Antibody design against a Nocardiopsis DUF5678 protein

The target is a DUF5678 domain-containing protein from Nocardiopsis, whose residues carry no prefix here: MGRMTKPNTPEQSALSDLRQRYPGWRIQRAYDGGPAWIAVHGPDADDVIRADTVEVLGARLHLTQFAPRHRPEAEA

The starting antibody Fv, numbered sequentially along its heavy (H:) and light (L:) chains, is: VH: EVQLVQSGAEVKKPGSSVKVSCKASGGTSNNVIVSWVRQAPGQGLEWMGAILTSYGVANYAQKFQGRVTITADESTSTAYMELSSLRSEDTAVYYCARLERGEEIKYYWGQGTLVTVSS VL: NFMLTQPHSVSESPGKTVTISCTRSSGNIGKDYIQWYQQRPGSAPTTVIYENNKRPSGVPDRFSGSIDSSSNSASLTISGLKTEDEADYYCQSWIFNEMIAVFGGGTKLTVL

Backbone model:
Amino acid sequence: MGRMTKPNTPEQSALSDLRQRYPGWRIQRAYDGGPAWIAVHGPDADDVIRADTVEVLGARLHLTQFAPRHRPEAEA
Amino acid sequence: EVQLVQSGAEVKKPGSSVKVSCKASGGTSNNVIVSWVRQAPGQGLEWMGAILTSYGVANYAQKFQGRVTITADESTSTAYMELSSLRSEDTAVYYCARLERGEEIKYYWGQGTLVTVSS
Amino acid sequence: NFMLTQPHSVSESPGKTVTISCTRSSGNIGKDYIQWYQQRPGSAPTTVIYENNKRPSGVPDRFSGSIDSSSNSASLTISGLKTEDEADYYCQSWIFNEMIAVFGGGTKLTVL
């Protein structure tokens, strides 16, 4: 599905994909001199991920599926 | 069921490099982490690093940062670990361990690869 | 990062029950899943517990895992001990957002 106004850069397309795949995460550009990207989980910000690139951010978001609190059947 | 088969034993001189392979047969998931873990004679398991194979993103234990490179080739279901600047204390059995996430989480270990570093 | 601490050795008689502890140095034990590996002499490790308390197919139900938030530890419990259970046992956890695995130092189980 293409854009209605202008074509996305590769980075913008990757961000759109991540937002669709990880809707519980809020993804933002950071300007604090640290890693460029930040993802915050849930309304209480119960987890935070930083990454230098959208690609690494995607890998780290994928990894959360292996942790108890981001999976349907939480720890016993 | 997945089987992990590692490359054969190697004898290396100090200062050289070794590249160990780990081939999975029967794997069906793109949610795979491959770890490399070594064990020196009489010692415990020591984690070296891992790769998220579908992304090609690796991370390494601080002790090995700068000497180890972990890669994966999805087309052959093979992961690789290369350790450079070998020294005698790198003599160990090197294991690959594969975590597959699907409907069930599955953990597999390779048979191990002995790397001997001697002059 | 955190460490996982295990006793160096434990021993118990055949038919009895043993528990091997794995204490996490910082953060909550339940934050990341715990795995347990068995390594018999001369063999590669095998997984006996994953995700705190689950058994892979083929692992006897006398192997069980648990976590305890009050002591910040995980435990591997082996009931009905058999001589073939004599092995080294390792706990392992992840810092998943960094893709870092943490291994315990290992526990030698002797079945006397």

Every structure and binding outcome below is a computed prediction, not a measurement.

The first design changes H:Leu52 to Ile and H:Ile105 to Leu, with the starting antibody as the reference. H:Leu52 rests against target Ala59, His62 and Leu63, while H:Ile105 has no lasting contact. With this pair, predicted binding suffers. No reliable pose emerges, so contacts cannot explain why.

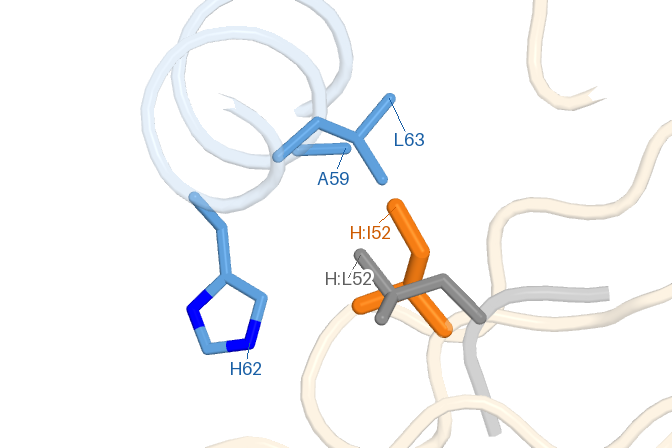
H:Leu52 to Ile is shown beside Ala59, His62 and Leu63, with the old side chain gray, the new one orange and target residues blue. Only one of the repeated predictions is pictured each time, with dashes for its possible hydrogen bonds; some don't hold up in repeat predictions, and the text doesn't count them.

Next come L:Lys31 to Arg and L:Met99 to Phe. The lysine touches Arg69, the methionine Leu63. Once both are adopted, the antibody is predicted to bind more tightly, and this becomes the reference. In a shifted pose, L:Arg31 forms salt bridges with Asp46 and Asp47 and hydrogen bonds with Arg69 and His70, while L:Phe99 meets Ile49, Arg60, Leu63 and Thr64. Arginine's broad charged group and the larger hydrophobic ring may each contribute.

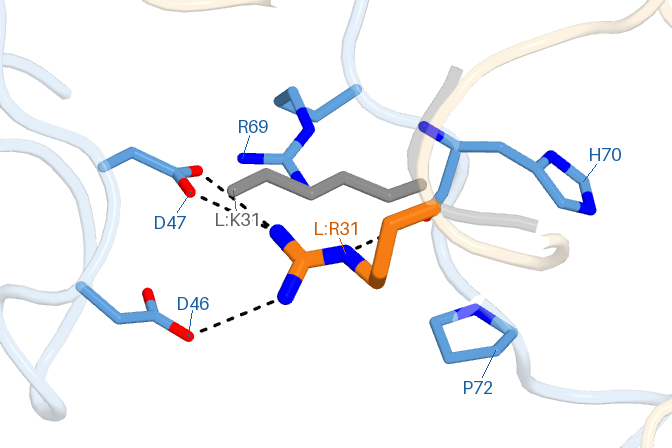
L:Lys31 to Arg is shown near Asp46, Asp47, Arg69 and His70, with the old binder overlaid on the new pose.

Another design changes H:Tyr55 to Arg and L:Tyr33 to Phe. H:Tyr55 covers Gly58, Ala59 and His62; L:Tyr33 touches Pro68 and hydrogen-bonds to His70. If these are introduced, binding is expected to weaken greatly. The antibody cannot be placed with confidence, so blaming the lost hydroxyls or added charge is conjecture.

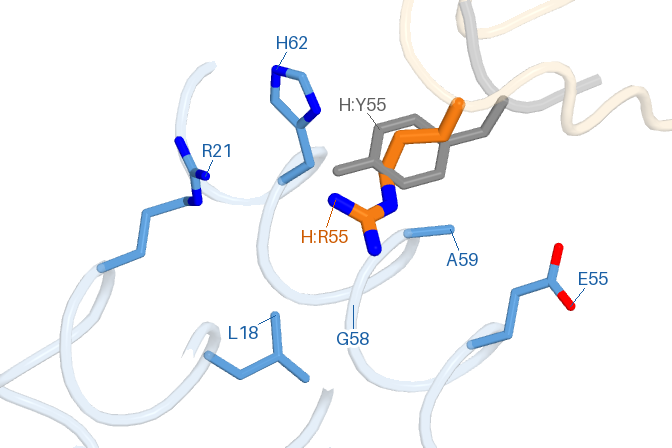
H:Tyr55 to Arg is shown near Arg21, Gly58, Ala59 and His62.

Now take L:Phe96 to Ser and L:Phe99 to Ile. L:Phe96 sits among Trp25, Asp47, Ile49, Thr64 and Arg69, and L:Phe99 spans Ile49 and the helix around Leu63. Here predicted binding suffers badly. There is no dependable structure, but smaller side chains plausibly leave this surface poorly filled.

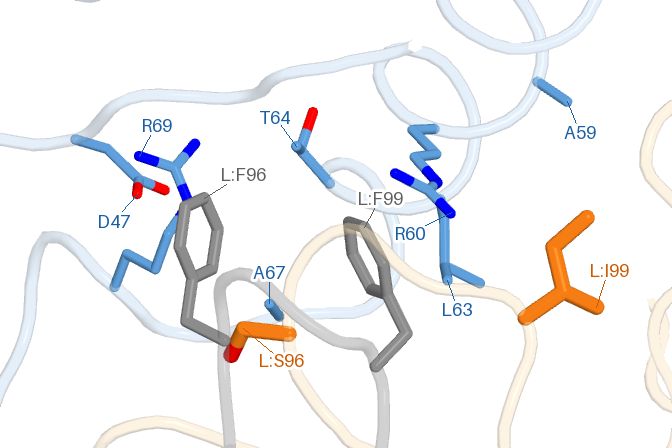
L:Phe96 to Ser and L:Phe99 to Ile are shown near Asp47, Leu63, Thr64 and Arg69.

In that same pocket, L:Phe96 to Val is paired with L:Glu98 to Gln, at a residue salt-bridged to Arg60. Once these are made, the modelled antibody binds far more loosely. The pose moves, valine lies against Leu63, Thr64 and Phe66, and glutamine only grazes Arg60. L:Arg31 also loses its bridge to Asp46. Lost bulk, lost charge or both could be responsible.

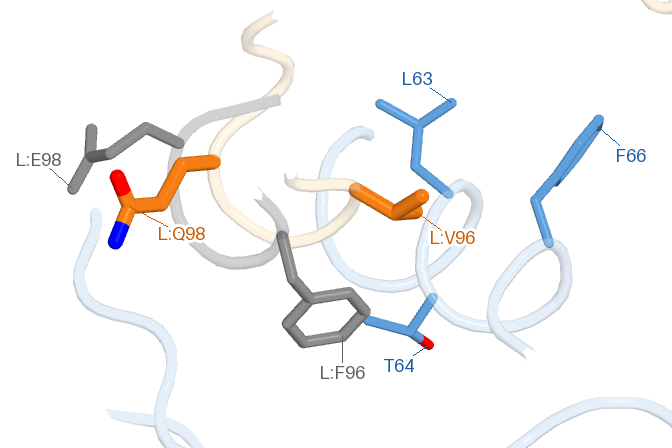
L:Phe96 to Val and L:Glu98 to Gln are shown with Leu63, Thr64 and Phe66, the old binder overlaid on the new pose.

L:Gly30 to Asn and L:Glu51 to Val alter residues that just brush His70 and Pro68, respectively. If both are introduced, predicted binding weakens sharply, and no trustworthy pose remains. Such faint contacts do not explain this, though glycine may permit a backbone shape the loop needs.

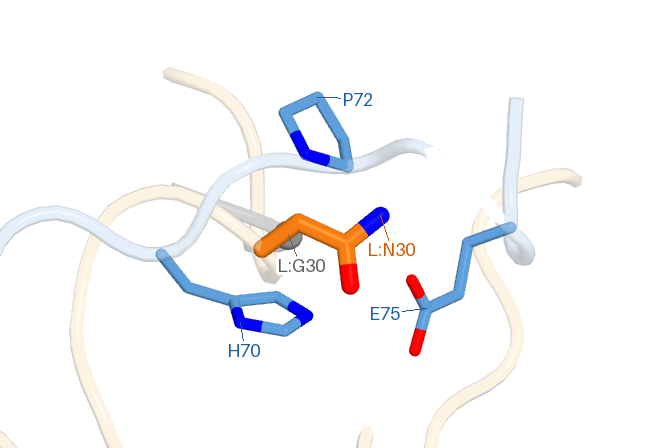
L:Gly30 to Asn is overlaid on the reference pose near His70, Pro72 and Glu75.

The next design combines L:Asn52 to Pro with L:Trp94 to Tyr. The asparagine scarcely reaches His70, and the tryptophan leans on Ala67. For this combination, computed binding is much poorer. The placement is uncertain; proline could strain its loop, or the smaller ring could give less support.

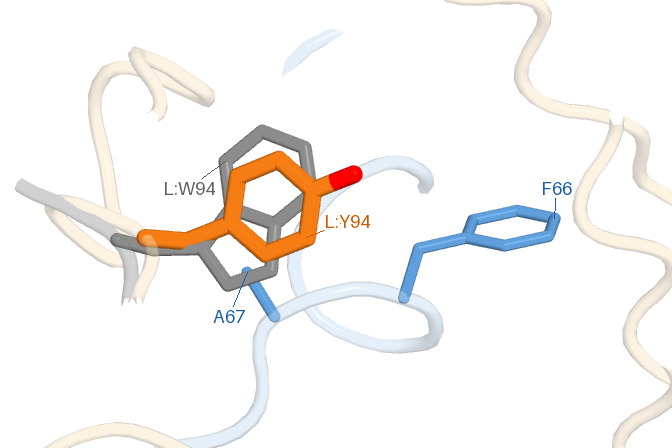
L:Trp94 to Tyr is overlaid on the reference pose near Phe66 and Ala67.

H:Val32 to Ile comes with L:Phe96 to Gln. The valine lightly touches Phe66, while the phenylalanine occupies its pocket beside Trp25 and Ile49. Once these are adopted, the antibody is expected to bind far more loosely. No clear pose results, but a polar amide is probably a poor substitute for a ring between those hydrophobic residues.

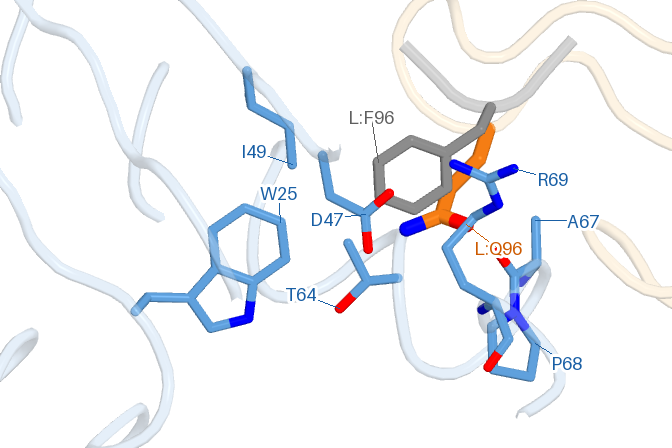
L:Phe96 to Gln is overlaid on the reference pose near Trp25, Asp47, Ile49 and Thr64.

Consider H:Ile33 to Val and L:Asn97 to Ser. The isoleucine contacts Leu63 and Phe66, and the asparagine makes a backbone hydrogen bond to Arg60. If these are introduced, predicted binding improves greatly, and both carry forward into the reference. H:Val33 keeps Phe66, while L:Ser97 bonds backbone to backbone with Arg50 in a target strand. Elsewhere, H:Val57 gains Val56, H:Ile105 gains Phe66 and L:Phe96 gains Val48, although L:Phe99 leaves Ile49 and Arg60. Smaller side chains may let the loops settle better, but neither change can be credited alone.

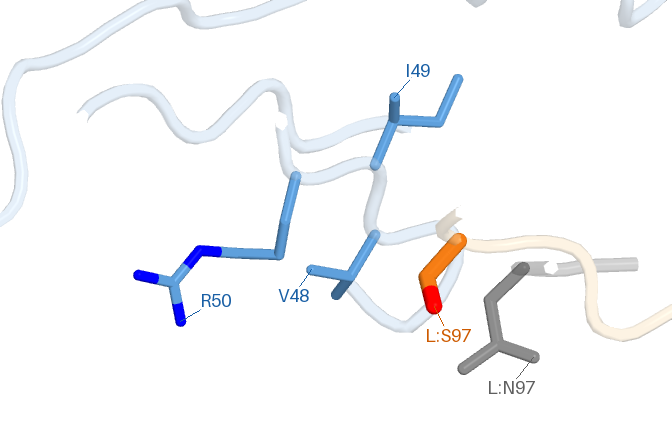
L:Asn97 to Ser is shown beside Val48, Ile49 and Arg50.

H:Glu103 to Pro and H:Glu104 to Thr affect third heavy-loop residues with no persistent target contact. In this case, predicted binding is essentially unaffected, and the reference stays. Neither replacement engages the target, which probably explains the tolerance.

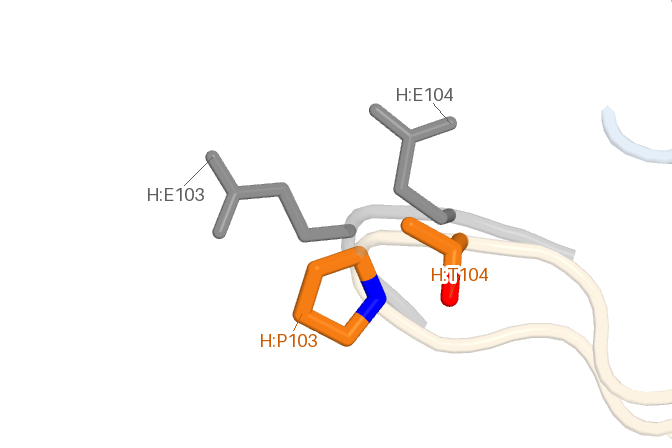
H:Glu103 to Pro and H:Glu104 to Thr are shown, with no target residue near enough to draw.

Then come H:Val57 to Tyr and L:Phe96 to Pro. The valine touches Val56 and Ala59, and the phenylalanine fills its pocket, now including Val48. Once both are made, the modelled antibody binds much more loosely. The pose shifts: tyrosine extends to Arg60 and Leu63, proline lies by Leu63 and Ala67, and H:Asn31 and H:Val33 lose Phe66. Vacating the pocket may cost more than the tyrosine adds.

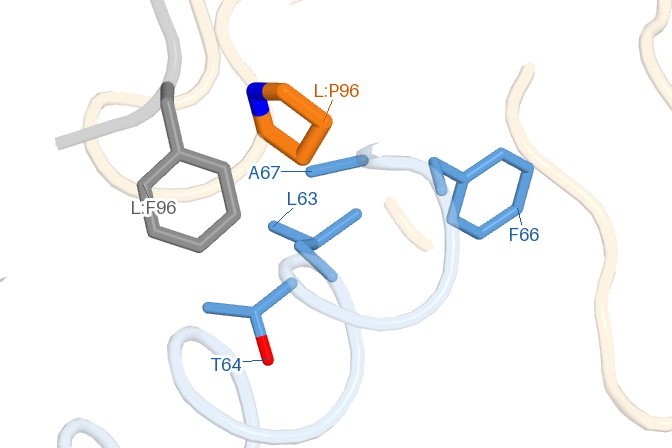
L:Phe96 to Pro is shown near Leu63, Thr64, Phe66 and Ala67, with the old binder overlaid on the new pose.

Another design joins H:Tyr55 to Leu with H:Glu103 to Pro. The tyrosine now hydrogen-bonds to Arg21 and touches Ala59 and His62; the glutamate has no steady partner. If these are introduced, binding is expected to stay about the same, so neither is kept. Leucine retains only Ala59 and proline remains unengaged. The tyrosine's other contacts may be dispensable, or offset as H:Val57 reaches Glu55 and L:Glu98 makes a backbone hydrogen bond to Arg60.

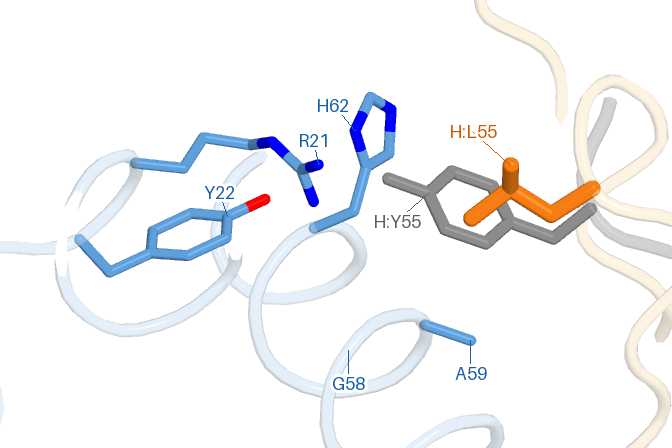
H:Tyr55 to Leu is shown near Arg21, Tyr22, Ala59 and His62.

L:Asp32 to Tyr and L:Phe96 to Leu alter a salt-bridge partner of Arg69 and the ring beside Trp25 and Ile49. With these changes, predicted binding suffers heavily. Tyrosine hydrogen-bonds to Asp47, leucine reaches only Asp47 and Thr64, and L:Arg31 loses bonds to Asp46 and Arg69. Hydrophobicity alone may not satisfy the pocket, though the missing aspartate could also matter.

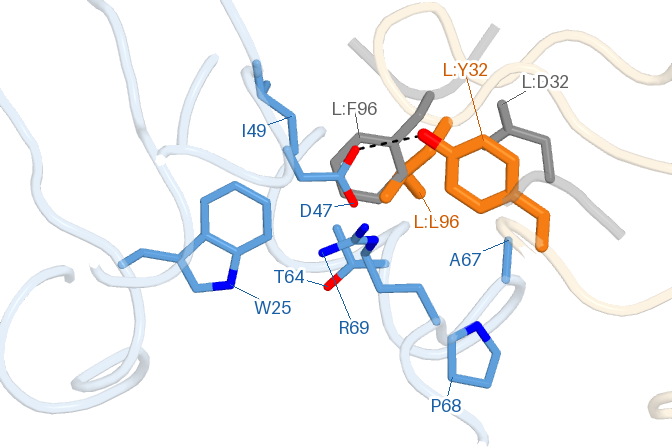
L:Phe96 to Leu and L:Asp32 to Tyr are shown near Trp25, Asp47, Thr64 and Arg69.

Next are H:Ile105 to Leu and H:Lys106 to Glu. The isoleucine touches Phe66, and the lysine has no stable contact. Once these are adopted, the antibody is predicted to bind much as before, and the reference stands. Leucine keeps Phe66, and glutamate finds no target partner. This hints that H:Leu52 to Ile caused the first design's decline, although the background differs.

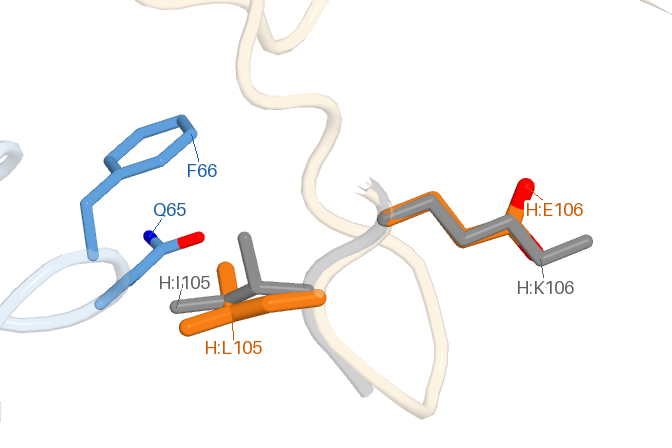
H:Ile105 to Leu and H:Lys106 to Glu are shown with Gln65 and Phe66.

H:Arg101 to Glu is paired with L:Tyr33 to Phe. The arginine lies along Gln65 and Phe66, hydrogen-bonding to the Gln65 backbone, and the tyrosine touches Pro68 and His70. If both are introduced, computed binding weakens greatly. The replacements keep those neighbors, but that hydrogen bond disappears, as do those from H:Asn31 to Gln65 and L:Ser97 to Arg50. Glutamate's inability to donate to a carbonyl is a plausible cause, yet both designs containing L:Phe33 fare badly, so the hydroxyl may matter too.

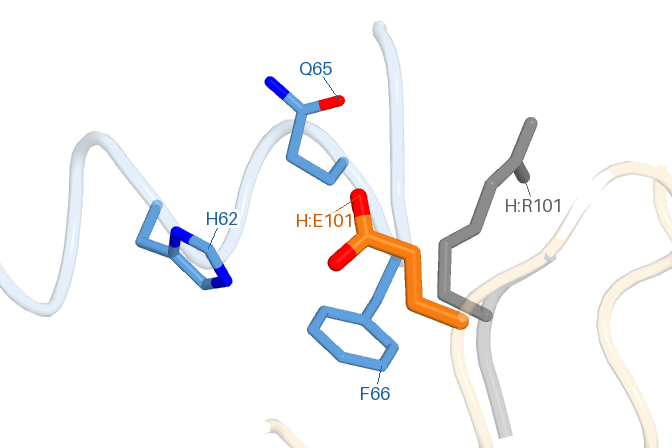
H:Arg101 to Glu is shown beside His62, Gln65 and Phe66.

Now consider H:Asn31 to Met and L:Arg31 to Tyr. The asparagine hydrogen-bonds to His62 and Gln65, and the arginine bridges Asp46 and Asp47. Once these are made, the antibody is predicted to bind more loosely. Methionine touches the same residues without hydrogen bonds, while tyrosine keeps backbone bonds to Arg69 and His70 but has no salt bridges. Lost polar pairing at either site is the likely cost.

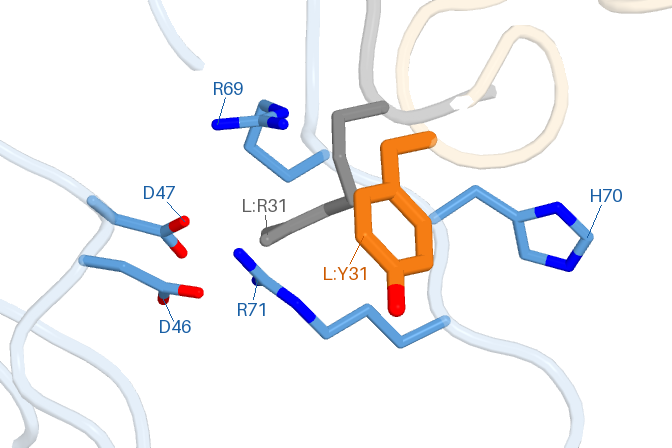
L:Arg31 to Tyr is shown near Asp46, Asp47, Arg69, His70 and Arg71.

The best design overall carries H:Ile33 to Val, L:Lys31 to Arg, L:Asn97 to Ser and L:Met99 to Phe. It has a confidently modelled interface and is predicted to bind far better than the start: VH: EVQLVQSGAEVKKPGSSVKVSCKASGGTSNNVVVSWVRQAPGQGLEWMGAILTSYGVANYAQKFQGRVTITADESTSTAYMELSSLRSEDTAVYYCARLERGEEIKYYWGQGTLVTVSS VL: NFMLTQPHSVSESPGKTVTISCTRSSGNIGRDYIQWYQQRPGSAPTTVIYENNKRPSGVPDRFSGSIDSSSNSASLTISGLKTEDEADYYCQSWIFSEFIAVFGGGTKLTVL

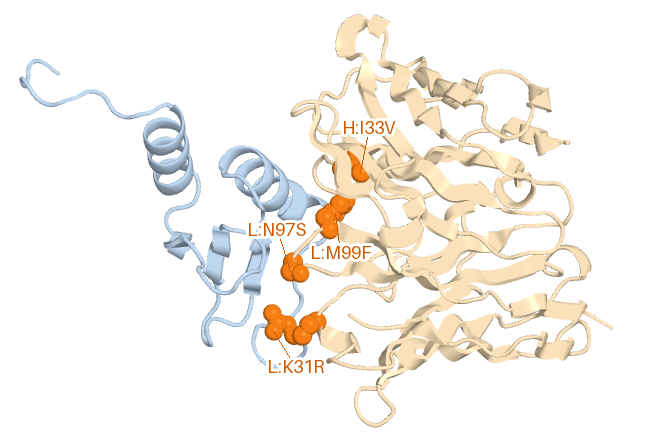
The whole final complex shows the target in pale blue, the binder in pale orange and the changed side chains as orange spheres.

Against this target, the predictions favor aromatic bulk in the third light loop: L:Phe96 in the pocket by Trp25 and Ile49, L:Phe99 against Leu63 and Phe66, and L:Trp94 on Ala67. Beside them, they favor a small L:Ser97 whose backbone pairs with Arg50. They also favor complementary charges, with L:Arg31 facing Asp46 and Asp47 and L:Asp32 facing Arg69. On the heavy chain, the preferred pattern is hydrogen-bond donors at H:Asn31 and H:Arg101 near Gln65, with aliphatic H:Val33, H:Leu52 and H:Ile105 along the helix. H:Tyr55 accepts leucine, and H:Glu103 through H:Lys106 tolerate the changes tried. The clearest thing to avoid is replacing L:Phe96: every design that does so is predicted to bind far worse, though each carries a second change. With the same caveat, the predictions discourage removing those polar partners or disturbing L:Gly30, L:Tyr33, L:Glu51 and L:Asn52.